Student: The target is a bacterial protein annotated as containing a large polyvalent protein associated domain, and this sequence may be just one domain of it: MKDERGLYYHPFPQNTHVRMYVRETGEGTCFRLWNSDDPNLWEEHGWVSYDAIRQASAMYKGEGFNPNEAYDIEVARELLRKTS

The starting binder is a nanobody, numbered sequentially along its chain rather than by an antibody scheme: EVQLQESGGGLVQAGGSLRLSCAASGRTSILNIAGWFRQAPGKEREFVAEILLGNDKTYYADSVKGRFTISRDNAKNTVYLQMNSLKPEDTAVYYCAANRLLIGPYDYWGQGTQVTVSS

What is the site like?

Tutor: It includes the target's hydrophobic F12, L33, F65 and Y71, along with acidic residues such as D37, D38, E44 and E69. All structures and changes in binding here are computed, not measured.

Student: How does the candidate with N55Q in CDR2 compare with the start?

Tutor: It ranks worse. The binder's N55 rests against target F12. Glutamine keeps the amide but is longer, and may not fit there. No reliable pose emerges, so that is a guess.

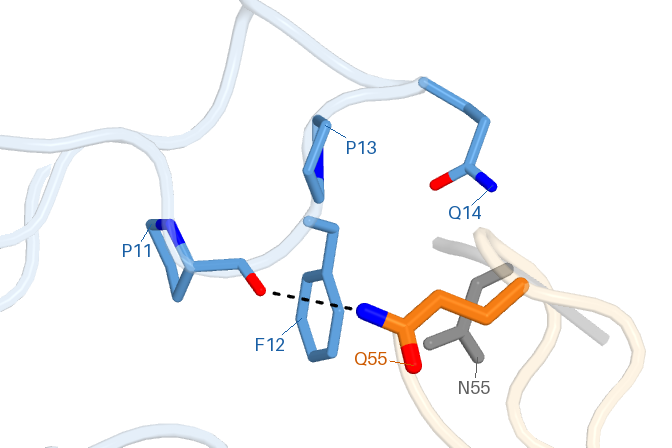
The N55Q swap near target P11, F12, P13 and Q14, with the old side chain gray, the new one orange and target residues blue. Dashes in these pictures mark polar contacts in a single prediction; the text follows the consensus of the predictions, so the two can differ.

Student: What about E50F with N55W?

Tutor: Predicted affinity is far lower. In CDR2, E50 lies against target G64 and F65 and hydrogen bonds to the F65 backbone, which a phenylalanine side chain cannot do. Tryptophan also adds considerable bulk beside target F12. The pose is uncertain, and neither swap can be blamed alone.

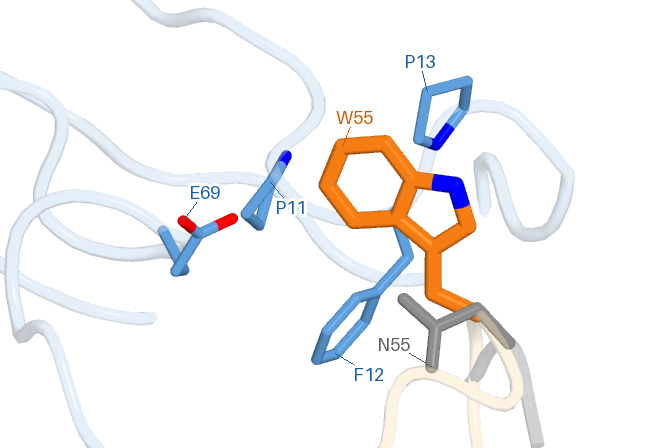
The N55W swap with target P11, F12, P13 and E69.

Student: And I30L, in CDR1?

Tutor: It ranks about the same. I30 touches target D38, whereas leucine finds no lasting contact. Elsewhere, binder R27 gains a salt bridge to target E44, while binder S29 loses target D37, among other shifts. Gains and losses may cancel, and the start remains the running best.

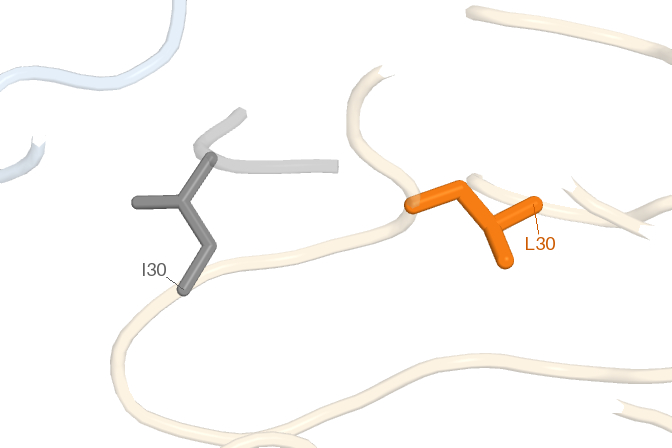
The I30L swap, with the old binder laid onto the new pose and no target residue near enough to draw.

Student: What does S29Y do next door?

Tutor: It is predicted to impair binding. The binder's small serine sits against target D37, where an aromatic ring could be too bulky, though the model cannot place this candidate with confidence.

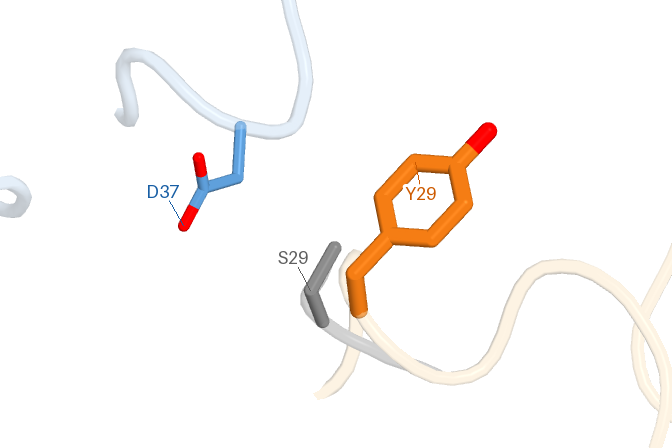
The S29Y swap beside target D37.

Student: How about L102A in CDR3?

Tutor: The modelled interaction gets much weaker. L102 nestles against target F12, L33 and Y71, and alanine would probably leave that hydrophobic patch unfilled. There is no dependable pose to confirm this.

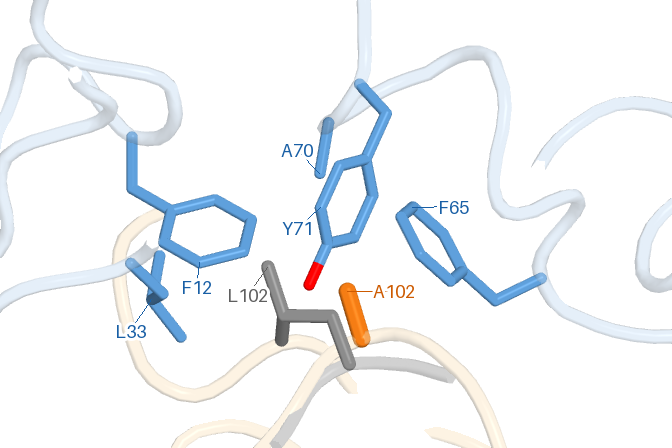
The L102A swap among target F12, L33, F65, A70 and Y71.

Student: What happens with N32L in CDR1?

Tutor: It ranks better and becomes the running best. Asparagine only grazes target V18, L33 and N35, while leucine settles against V18 and L33. A nonpolar side chain plausibly suits those nonpolar neighbors. The gain comes even though binder R100 loses its hydrogen bond to target H45 and binder L102 slips off target Y71.

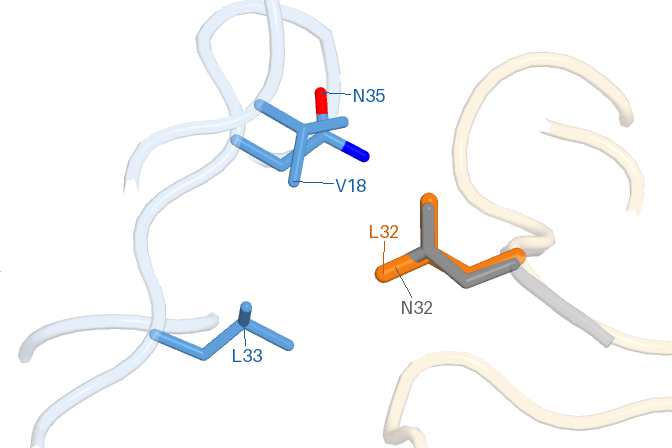
The N32L swap with target V18, L33 and N35.

Student: On that background, how do I30L and N55L fare together?

Tutor: They score far below the running best. The original binder residues touch target D38 and F12 respectively, but without a trustworthy pose I cannot say what the leucines do, or which matters more.

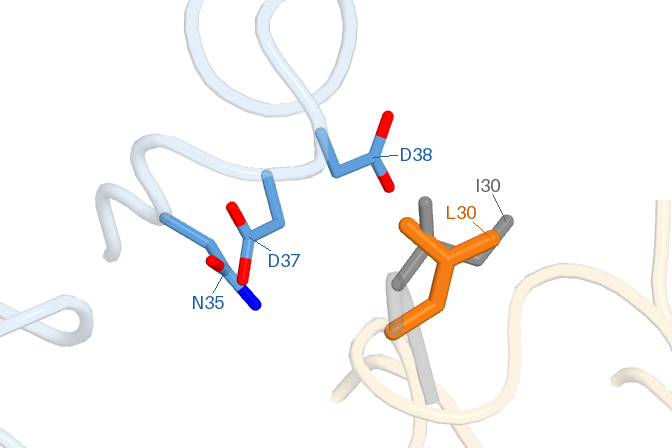
The I30L swap near target N35, D37 and D38.

Student: And A34V, also in CDR1?

Tutor: Predicted affinity is lower. Neither residue makes steady contact with the target, so the effect is probably indirect, with the larger valine nudging nearby loops. Binder N55 loses target F12 and binder L101 loses target H45, although binder L102 regains target Y71.

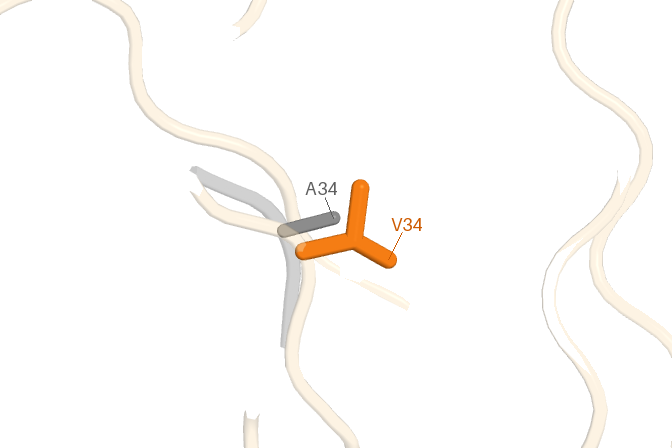
The A34V swap, with no target residue close enough to show.

Student: What if I30L is the only swap added to the running best?

Tutor: This candidate ranks worse. Both isoleucine and leucine lie against target D38, so the contacts do not explain it. The same swap is neutral before N32L, which suggests that its effect depends on the background.

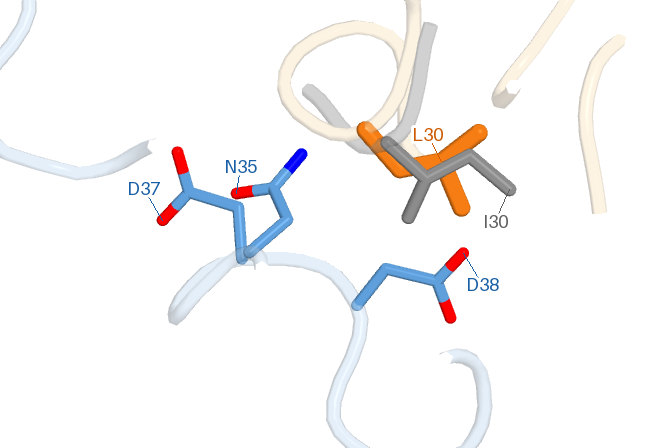
The I30L swap alongside target N35, D37 and D38.

Student: How does G54A with L102S come out?

Tutor: The pair is predicted to impair binding greatly. In CDR2, alanine leans on target F12, which glycine only brushes. In CDR3, serine gives up leucine's current contacts with target F12 and F65 and scarcely reaches H45 and Y71. Binder L101 shifts toward the vacated patch, leaving target L41 and H45, and binder N55 loses F12. Lost hydrophobic packing would agree with L102A, but G54A may contribute too.

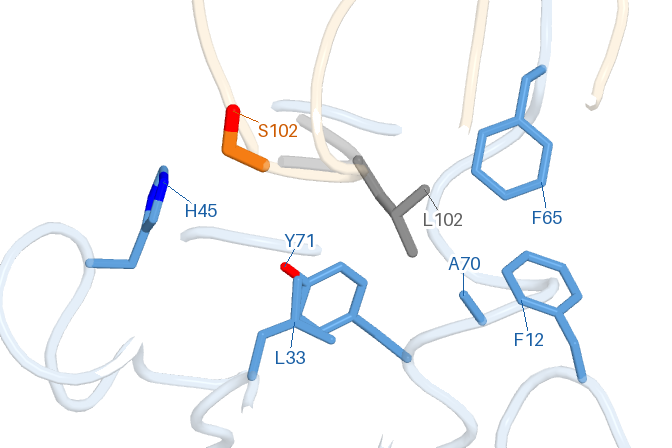
The L102S swap amid target F12, L33, H45, F65, A70 and Y71.

Student: What about G54N by itself?

Tutor: It scores below the running best. Glycine only skims target F12 and N15, whereas asparagine contacts both and hydrogen bonds to N15. Yet binder N55 loses F12, as it does in the candidate containing G54A. A side chain at 54 may displace its neighbor or strain the loop, so added contacts need not help.

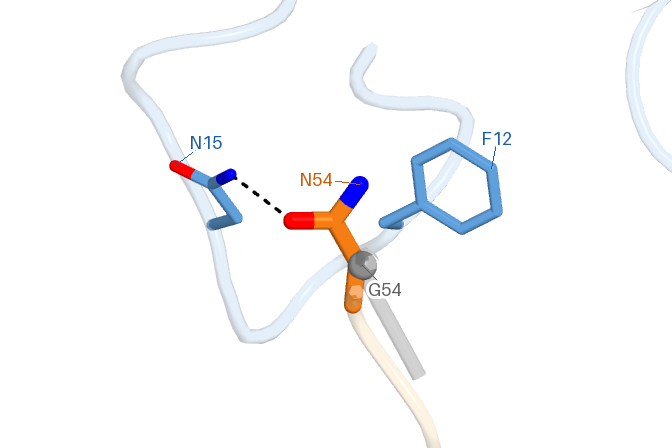
The G54N swap with target F12 and N15.

Student: Does R27Y in CDR1 change anything?

Tutor: Predicted affinity is essentially unchanged, and the swap is not carried forward. Arginine sits at the fringe of target D37, D38 and P39. Tyrosine rests on D37 and hydrogen bonds to its backbone, perhaps just offsetting the loss of positive charge near those acids.

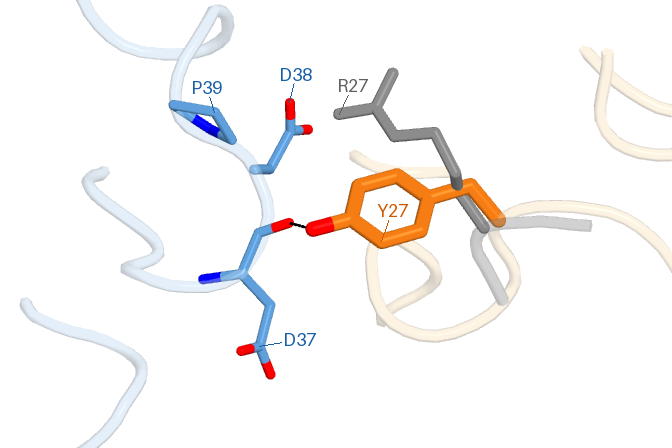
The R27Y swap near target D37, D38 and P39.

Student: And Y59S in CDR2?

Tutor: It ranks far worse. The binder's tyrosine spans target G64, F65 and E69 and hydrogen bonds to E69. Serine also has a hydroxyl, but it reaches only G64. The ring probably matters both as a packing surface and for holding the hydroxyl within reach of E69.

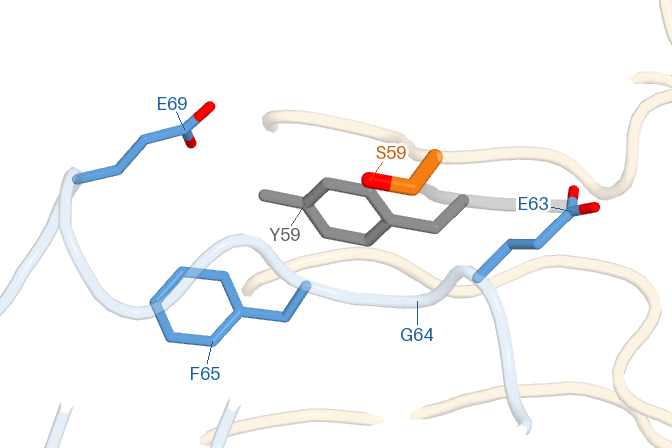
The Y59S swap with target E63, G64, F65 and E69.

Student: How does N55D do?

Tutor: The modelled interaction gets weaker. Aspartate is about the size of asparagine, yet it hardly meets target F12, and binder L101 also loses target H45. A negative charge may be unwelcome beside that ring. Taken with N55Q, this suggests that both length and neutrality matter.

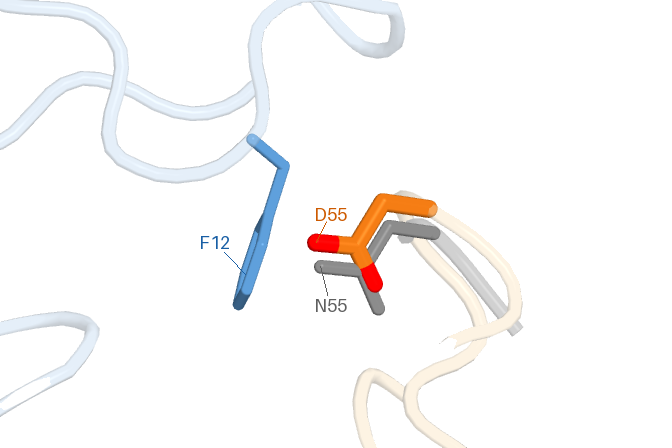
The N55D swap beside target F12.

Student: What comes of N99K with Y106F in CDR3?

Tutor: The pair is predicted to improve binding, and both swaps join N32L in the running best. Neither position touches the target steadily before or after, so contacts offer no explanation. Lysine might complement the acidic site from a distance, or the loop might be better supported, but neither swap can take the credit alone.

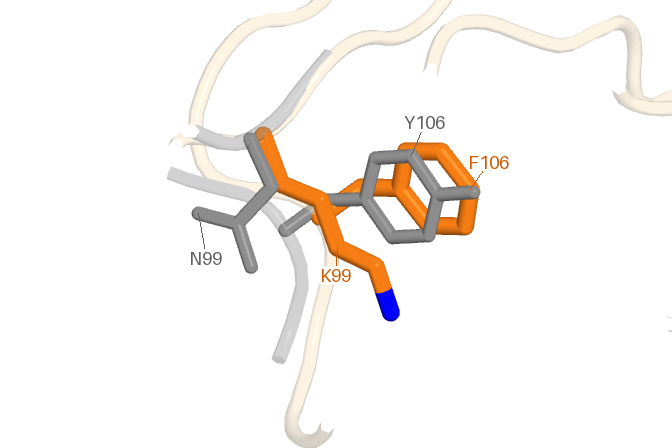
The N99K and Y106F swaps, with no target residue within drawing range.

Student: And I30G on top of those?

Tutor: It scores above the running best and is kept. Isoleucine's contact with target D38 gives way to a hydrogen bond from the glycine backbone to target N35. Binder S29 trades packing on target D37 for a hydrogen bond to its backbone, and the backbone of binder G54 bonds to target N15. Glycine may let CDR1 approach in a way that neither isoleucine nor leucine allows.

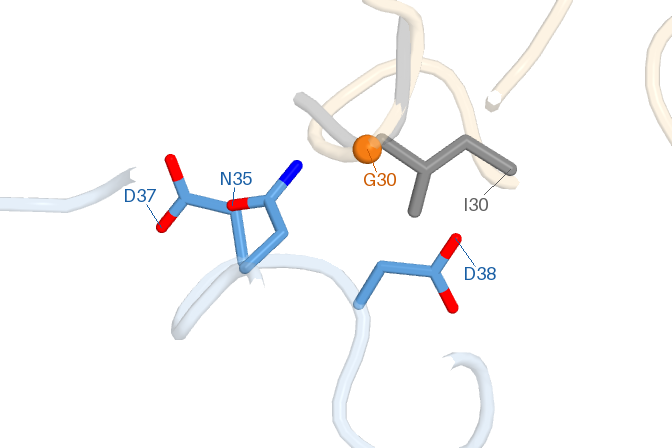
The I30G swap with target N35, D37 and D38.

Student: Which design is best overall?

Tutor: The one carrying I30G, N32L, N99K and Y106F, which ranks far better than the start and has a confidently predicted interface: EVQLQESGGGLVQAGGSLRLSCAASGRTSGLLIAGWFRQAPGKEREFVAEILLGNDKTYYADSVKGRFTISRDNAKNTVYLQMNSLKPEDTAVYYCAAKRLLIGPFDYWGQGTQVTVSS

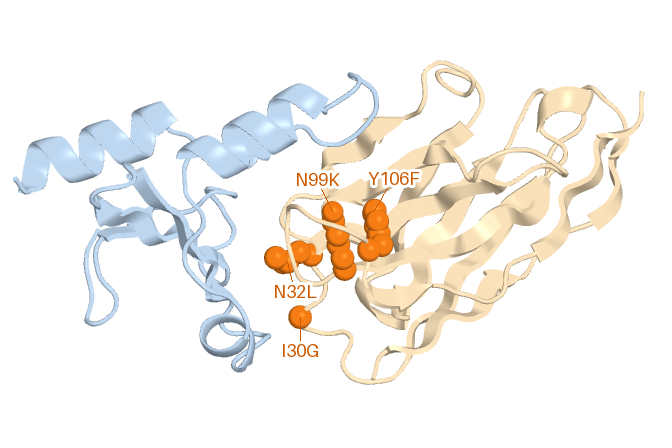
The whole final complex, with the target pale blue, the binder pale orange and side chains that differ from the start as orange spheres.

Student: So what does this target want from a binder?

Tutor: The predictions favor a substantial hydrophobic side chain at binder 102, against target F12 and L33, and tyrosine at binder 59, reaching target F65 and E69. They favor glycine at binder 30 and 54, where the backbone makes the hydrogen bonds, a small residue at 29 and a short neutral amide at 55. Leucine at 32 is preferred, although its packing is not a steady feature of the final model, and so is K99 paired with F106.

Other binder residues support the modelled interface without being tested alone. L52, L101 and I103 add hydrophobic packing, and E50 bonds to the target's F65 backbone. K57 forms a salt bridge with target E69, and R100 does so with target D38 and E44.

The predictions argue against shrinking binder 59 or 102, adding bulk at 29, 34 or 54, and lengthening or charging 55. A new contact is also best judged alongside the ones it displaces.